The target is a DUF6314 domain-containing protein from Roseobacteraceae: MAARRAWRLVPELTEFEGAWRLVRDVVHEGAPPARFEGEATFMPGQGGLVYRESGVLTVAGQVPMRAERGYLWRAREDGGIDVVFEDGRFFHSITGDAEARHWCDPDMYVVRYEFAGWPDWSATWQVRGPRKAYRMVSRYSRSGN

The starting design is a 79-residue minibinder: MTVRLTKEDNGTLEVPDPTSVELDPDRVIISIPGNAFIQLDRDTDRPDLYDATYYRRDPAGDEPTVLSSFRVKAIAFER

A model of the two together, with the target as the first chain:
């Protein structure tokens, strides 16, 4: 089946460099709808690429709020990517064919990346804890392409 | 006035022009136009952190609806 082999290998880190349009939707259990619209950039630095995203978060149609965050993306020797918080703590790895997990007490975050439509790509987060369960989908496309 | 919340992961969220801010020793309540508010409760085990909950008041009910939750390590009031 072509679908079982359709995902792409993780792109080389350098292929992420530059600017991306970013749209993120929260898709629920018990979480109201939320949407982030903005831009993400990957710029050389810190032993890899410095990831920054900024944009406008609107939760359940409430007052829009500006939101920003960043990570560090570093190439692994095995061809994947390590994603690290700005303070150096490990977050997760991108290997293309496996879920990555991150424990943020009391919640578990599971992420799966999709690169089959490169240069369009996405990350799907599943969050589960005692008081919450939701799915977030971040969708990236090249700015101006 | 803008209230900037710095999350545990160093990300930021800017709350524009709150209608009021209520400060108690272990709780901050930031009221937002449109029957919404963010309530920050100091974590007793990690007093450097607040547990933040973004609520909308439900006109038909007594309990507000949770819109989101996150952890905050810094609260700044800016013009």

The site centres on the target's strand from M65 to R69, the loop before it, and nearby L57, V59 and P32. The binder's second strand pairs with that strand through backbone hydrogen bonds. All structures and binding effects here are computed; none is measured.

How is the thermodynamic favourability of binding affected by swapping the binder's D to T at position 9 and L to R at position 67?

Prediction: It drops sharply, so the starting sequence remains the working design. D9 originally rests against target F85, and L67 against target P32, V59 and Q62. The variant cannot be placed reliably. A charge in that largely nonpolar patch may be costly, but either swap could be responsible.

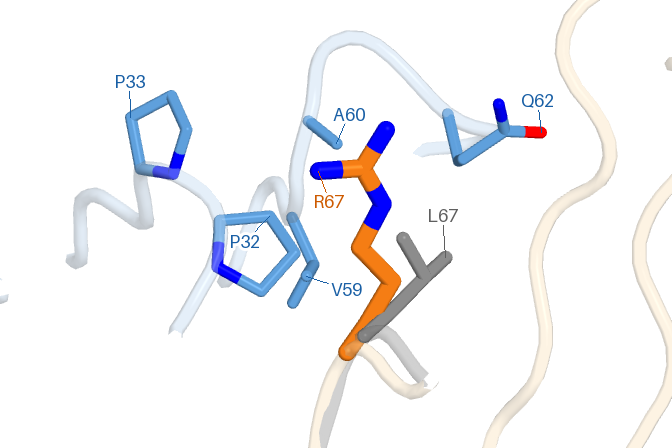
L to R at position 67, overlaid on the earlier pose, with the old side chain gray, the new one orange, and target residues including P32, V59 and Q62 blue. The close-ups each come from a single predicted structure, whose polar contacts are dashed; the discussion ignores those that don't recur across predictions.

Would T to Y at position 12 plus I to Y at position 38 raise or lower binding?

Prediction: Lower it greatly, most likely. T12 shares a backbone hydrogen bond with target E68, while I38 grazes target M65. With both tyrosines, no dependable binding arrangement emerges, perhaps because these strand positions cannot accommodate both rings.

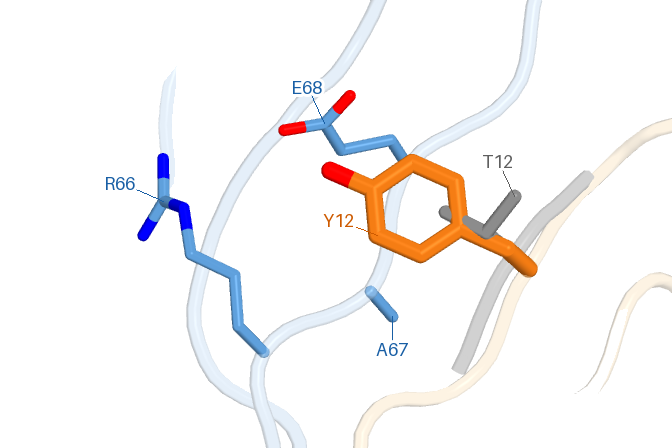
T to Y at position 12, overlaid on the earlier pose beside target R66, A67 and E68.

With E to D at position 14 and S to M at position 68, does the binder still hold on as well?

Prediction: Yes, and even better, so both swaps enter the working design. Position 14 keeps its backbone bond to target R66. S68 has no steady partner, whereas methionine reaches target L57. That hydrophobic contact is a plausible explanation, though this variant cannot separate the swaps.

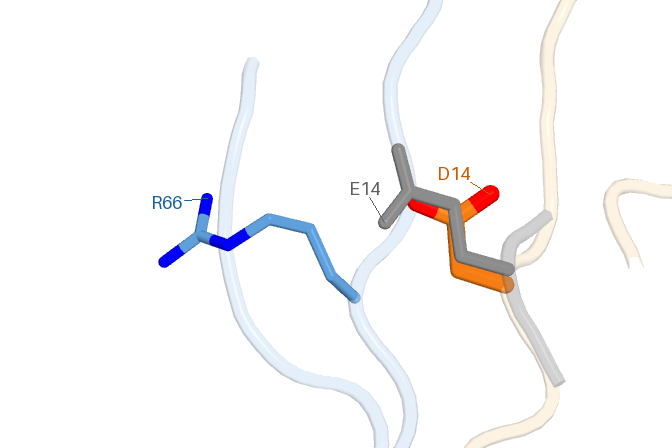
E to D at position 14, beside target R66.

What happens to the favourability of binding with L to F at position 13 and V to L at position 66?

Prediction: It falls steeply. L13, on the pairing strand, lies against target M65, and V66 brushes target A31. Enlarging both leaves the binder's placement uncertain. Crowding by the rigid phenylalanine ring is one possible cause.

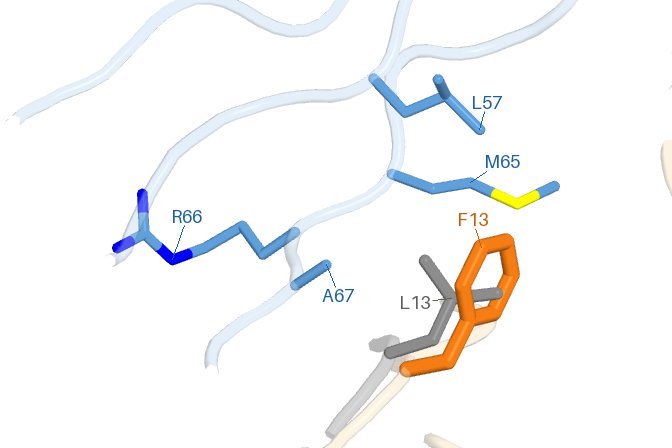
L to F at position 13, near target L57, M65, R66 and A67.

Relative to the working design, would P to D at position 47 raise or lower binding?

Prediction: Neither, most likely, and proline stays. This loop position makes no lasting contact with the target as either residue.

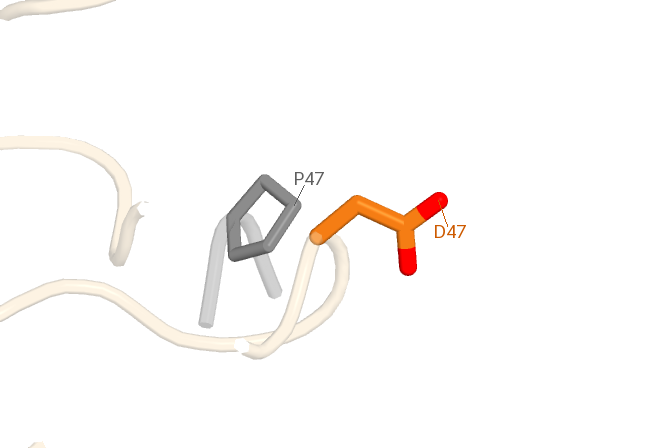
P to D at position 47, with no target residue close enough to draw.

Does the variant with G to L at position 34 hold onto the target as well as before?

Prediction: Yes, it holds on better, and L34 joins the working design. Glycine in this binder loop only skims target Q62, while leucine settles against target Q62 and V63. The gain could come from covering nonpolar surface, or from making the loop less flexible.

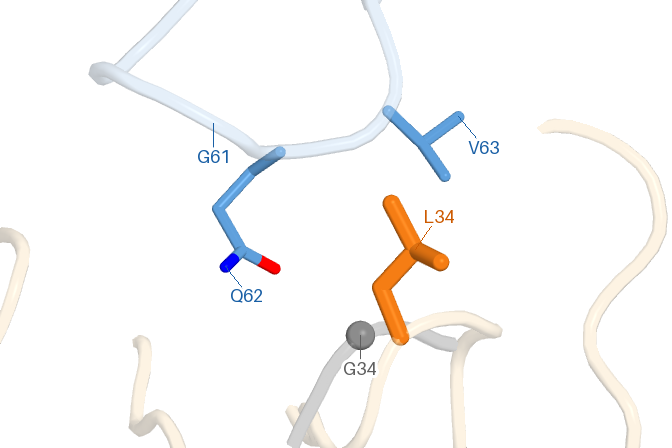
G to L at position 34, beside target G61, Q62 and V63.

How does M to Y at position 68 affect the favourability of binding?

Prediction: It goes down, so methionine stays. Tyrosine keeps the contact with target L57 and also reaches target H28, A34 and V59. These contacts do not explain the loss, but they show that touching more of the target need not help.

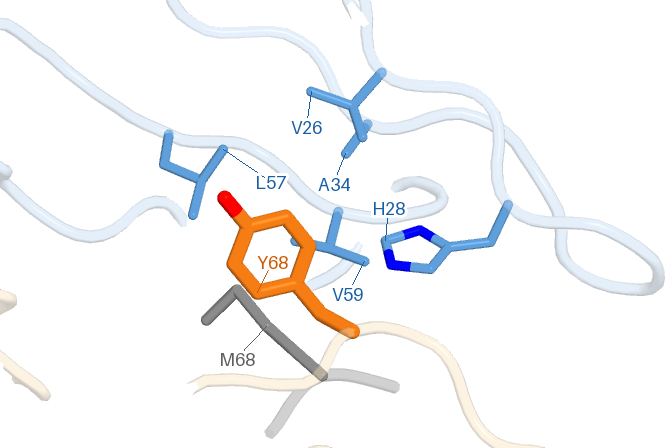
M to Y at position 68, among target H28, A34, L57 and V59.

Would F to Y at position 77 be expected to raise or lower binding?

Prediction: Neither, so phenylalanine stays. This position in the binder's last strand has no steady partner on the target, with or without the added hydroxyl.

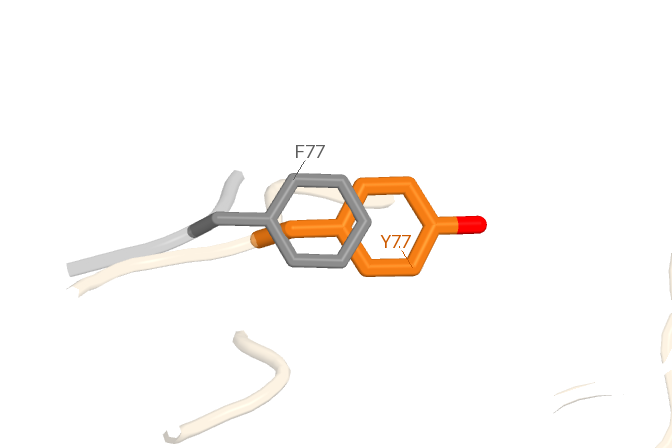
F to Y at position 77, with no target residue close enough to draw.

With N to A at position 10 and L to V at position 13, does the binder keep its grip?

Prediction: Yes, about as well as before, and the working design stands. Alanine retains a faint contact with target E86 but loses that with D87. Valine still meets target M65, although binder P16 and P33 leave target V63. A smaller aliphatic residue seems acceptable at position 13.

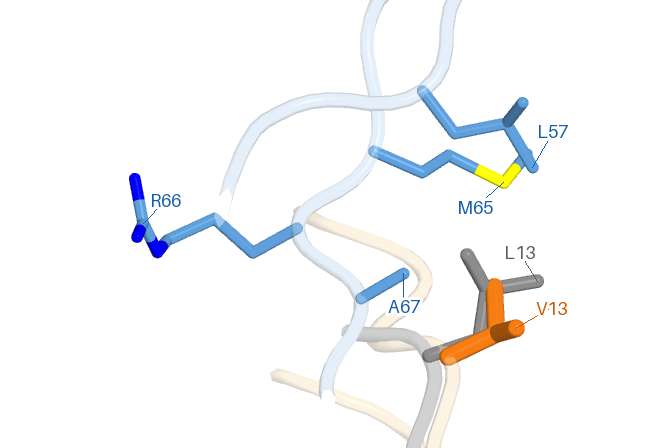
L to V at position 13, near target L57, M65, R66 and A67.

How is the favourability of binding affected by A to G at position 36?

Prediction: It is essentially unaffected, and alanine stays. Either residue in this strand only grazes target Q62. Elsewhere, binder L34 and Y54 gain hydrogen bonds to Q62 and I32 reaches target M65, while P16 loses target V63, for no net benefit.

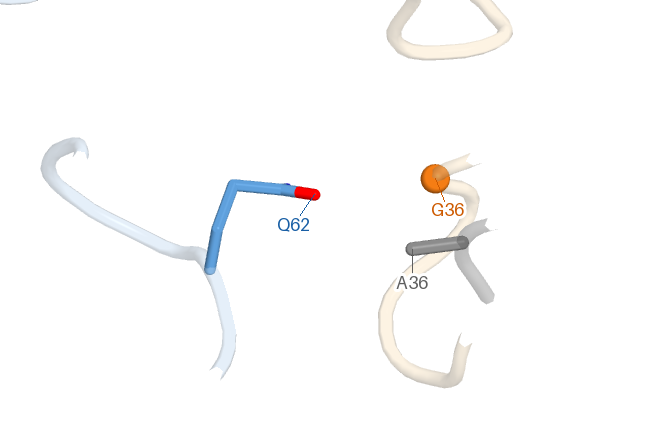
A to G at position 36, beside target Q62.

Would N to R at position 10 raise or lower binding?

Prediction: Lower it, most likely, so asparagine stays. N10 lightly touches target E86 and D87, whereas arginine lies against D87. A positive charge looks well suited to this acidic loop, but no salt bridge appears, and the contacts leave the loss unexplained.

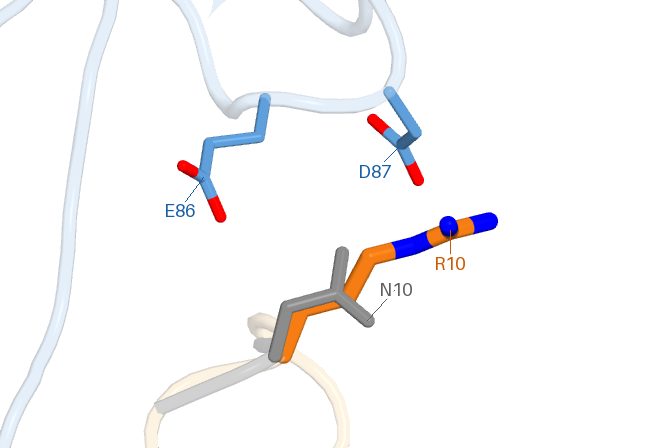
N to R at position 10, beside target E86 and D87.

Does the variant with D to E at position 14 and V to Y at position 66 hold on as well as before?

Prediction: Yes, just about, and neither swap is kept. Glutamate preserves the backbone bond to target R66 and also leans against that residue. V66 skims target A31 and P32, while tyrosine sits against target H28 and A31. Binder P16, I32 and P33 all lose target V63, which may offset the additions.

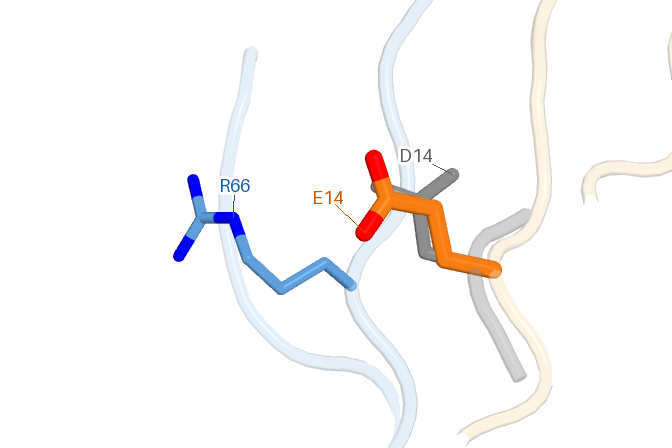
D to E at position 14, beside target R66.

What does L to V at position 67 do to the favourability of binding?

Prediction: It goes down sharply. Leucine spans target P32, V59 and Q62, but the shorter valine reaches only V59. Binder I32, L34 and Y54 also lose some packing, and new contacts from L34's backbone and R56 do not compensate. Leucine's reach appears important for seating the binder.

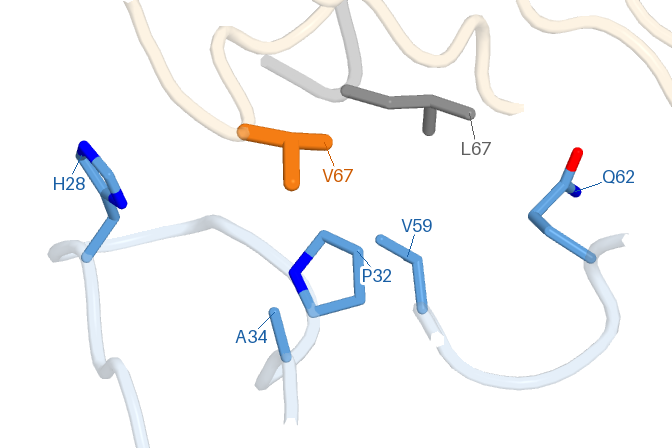
L to V at position 67, among target residues including P32, V59 and Q62.

Would D to E at position 14 plus L to P at position 34 raise or lower binding?

Prediction: Neither, most likely, so D14 and L34 stay. Glutamate again adds packing against target R66. Proline gives up leucine's contacts with target Q62 and V63, and binder P33 loses V63 too. The swaps may cancel, or position 34 may mainly need something less flexible than glycine.

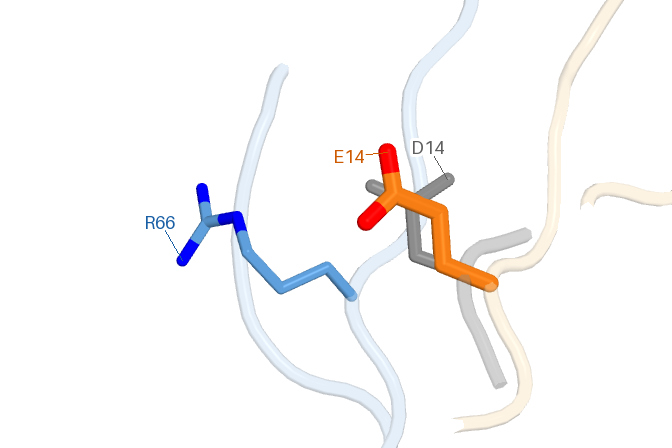
D to E at position 14, next to target R66.

With Y to L at position 54, does the binder still hold on as well?

Prediction: No, it holds on far less well. Y54, in the binder's sixth strand, covers target V59, Q62 and M65, and leucine retains only V59. Binder V15 also loses target M65, and I32 loses target V63. The broad ring probably fills space that leucine cannot.

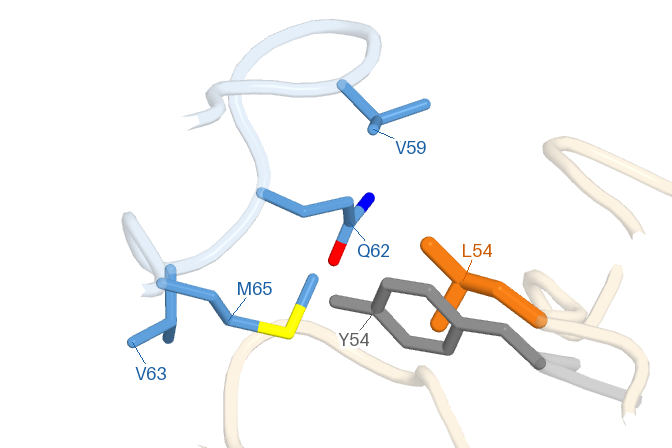
Y to L at position 54, among target V59, Q62, V63 and M65.

How is the favourability of binding affected by D to P at position 14?

Prediction: It drops steeply, and the variant has no reliable placement. Aspartate and glutamate both bond to target R66 through the backbone. Proline lacks the amide hydrogen and fits poorly in strands, so it likely disrupts the pairing.

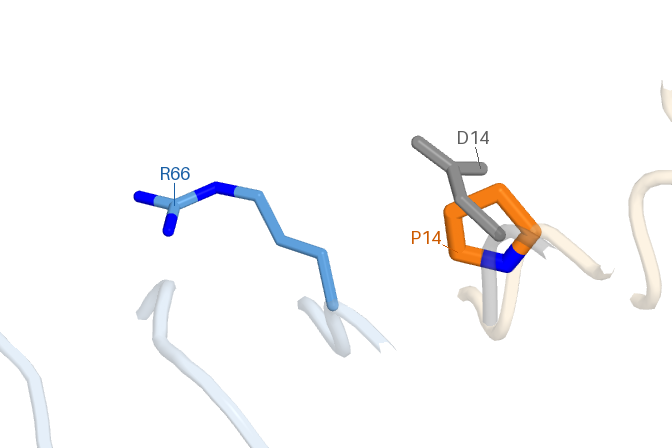
D to P at position 14, beside target R66.

Relative to the working design, would Y to I at position 54 raise or lower binding?

Prediction: Lower it greatly, most likely. Where tyrosine rests on target V59, Q62 and M65, isoleucine merely brushes V59 and M65. Binder P16 loses target V63, while L13 gains target L57 and S69 forms a backbone hydrogen bond to target H28. As with leucine, being hydrophobic seems insufficient without tyrosine's size and shape.

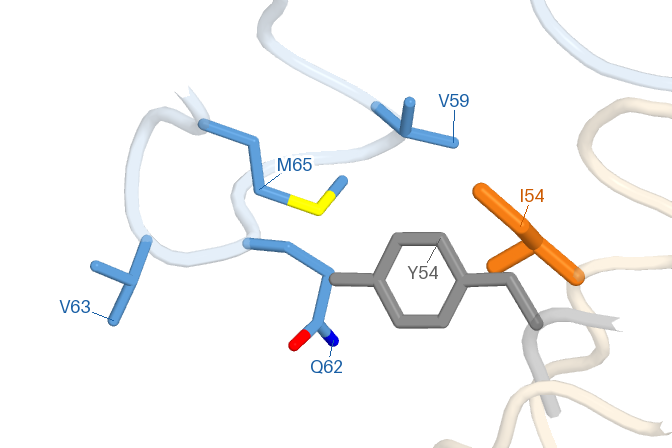
Y to I at position 54, among target V59, Q62, V63 and M65.

The best design overall carries E to D at position 14, G to L at position 34 and S to M at position 68. It has a confidently modelled interface and is predicted to bind better than the start.

Its sequence is: MTVRLTKEDNGTLDVPDPTSVELDPDRVIISIPLNAFIQLDRDTDRPDLYDATYYRRDPAGDEPTVLMSFRVKAIAFER

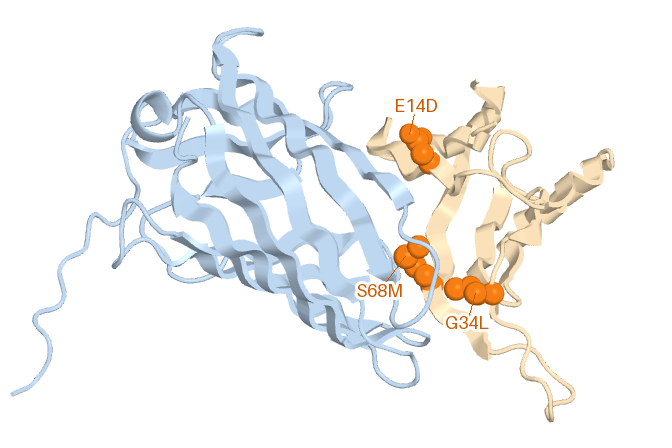
The final complex, with the target pale blue, the binder pale orange, and side chains that differ from the start as orange spheres.

The predictions favour a binder that pairs its backbone at positions 12 and 14 with target E68 and R66, then covers the neighbouring nonpolar surface. Position 14 accepts aspartate or glutamate. Aliphatic residues at 13 and 15 meet target M65, while P16, I32 and P33 gather around target V63 and D9 rests on target F85. The clearest side-chain preferences are tyrosine at 54 and leucine at 67, both against target V59. Flexible, nonpolar methionine suits position 68 beside target L57, and leucine is preferred to glycine at 34.

The predictions argue against proline at 14, smaller side chains at 54 or 67, tyrosine at 68 and arginine at 10. Aromatic rings at 12, 13 or 38 and a charge at 67 are also suspect, though each appears only alongside another swap.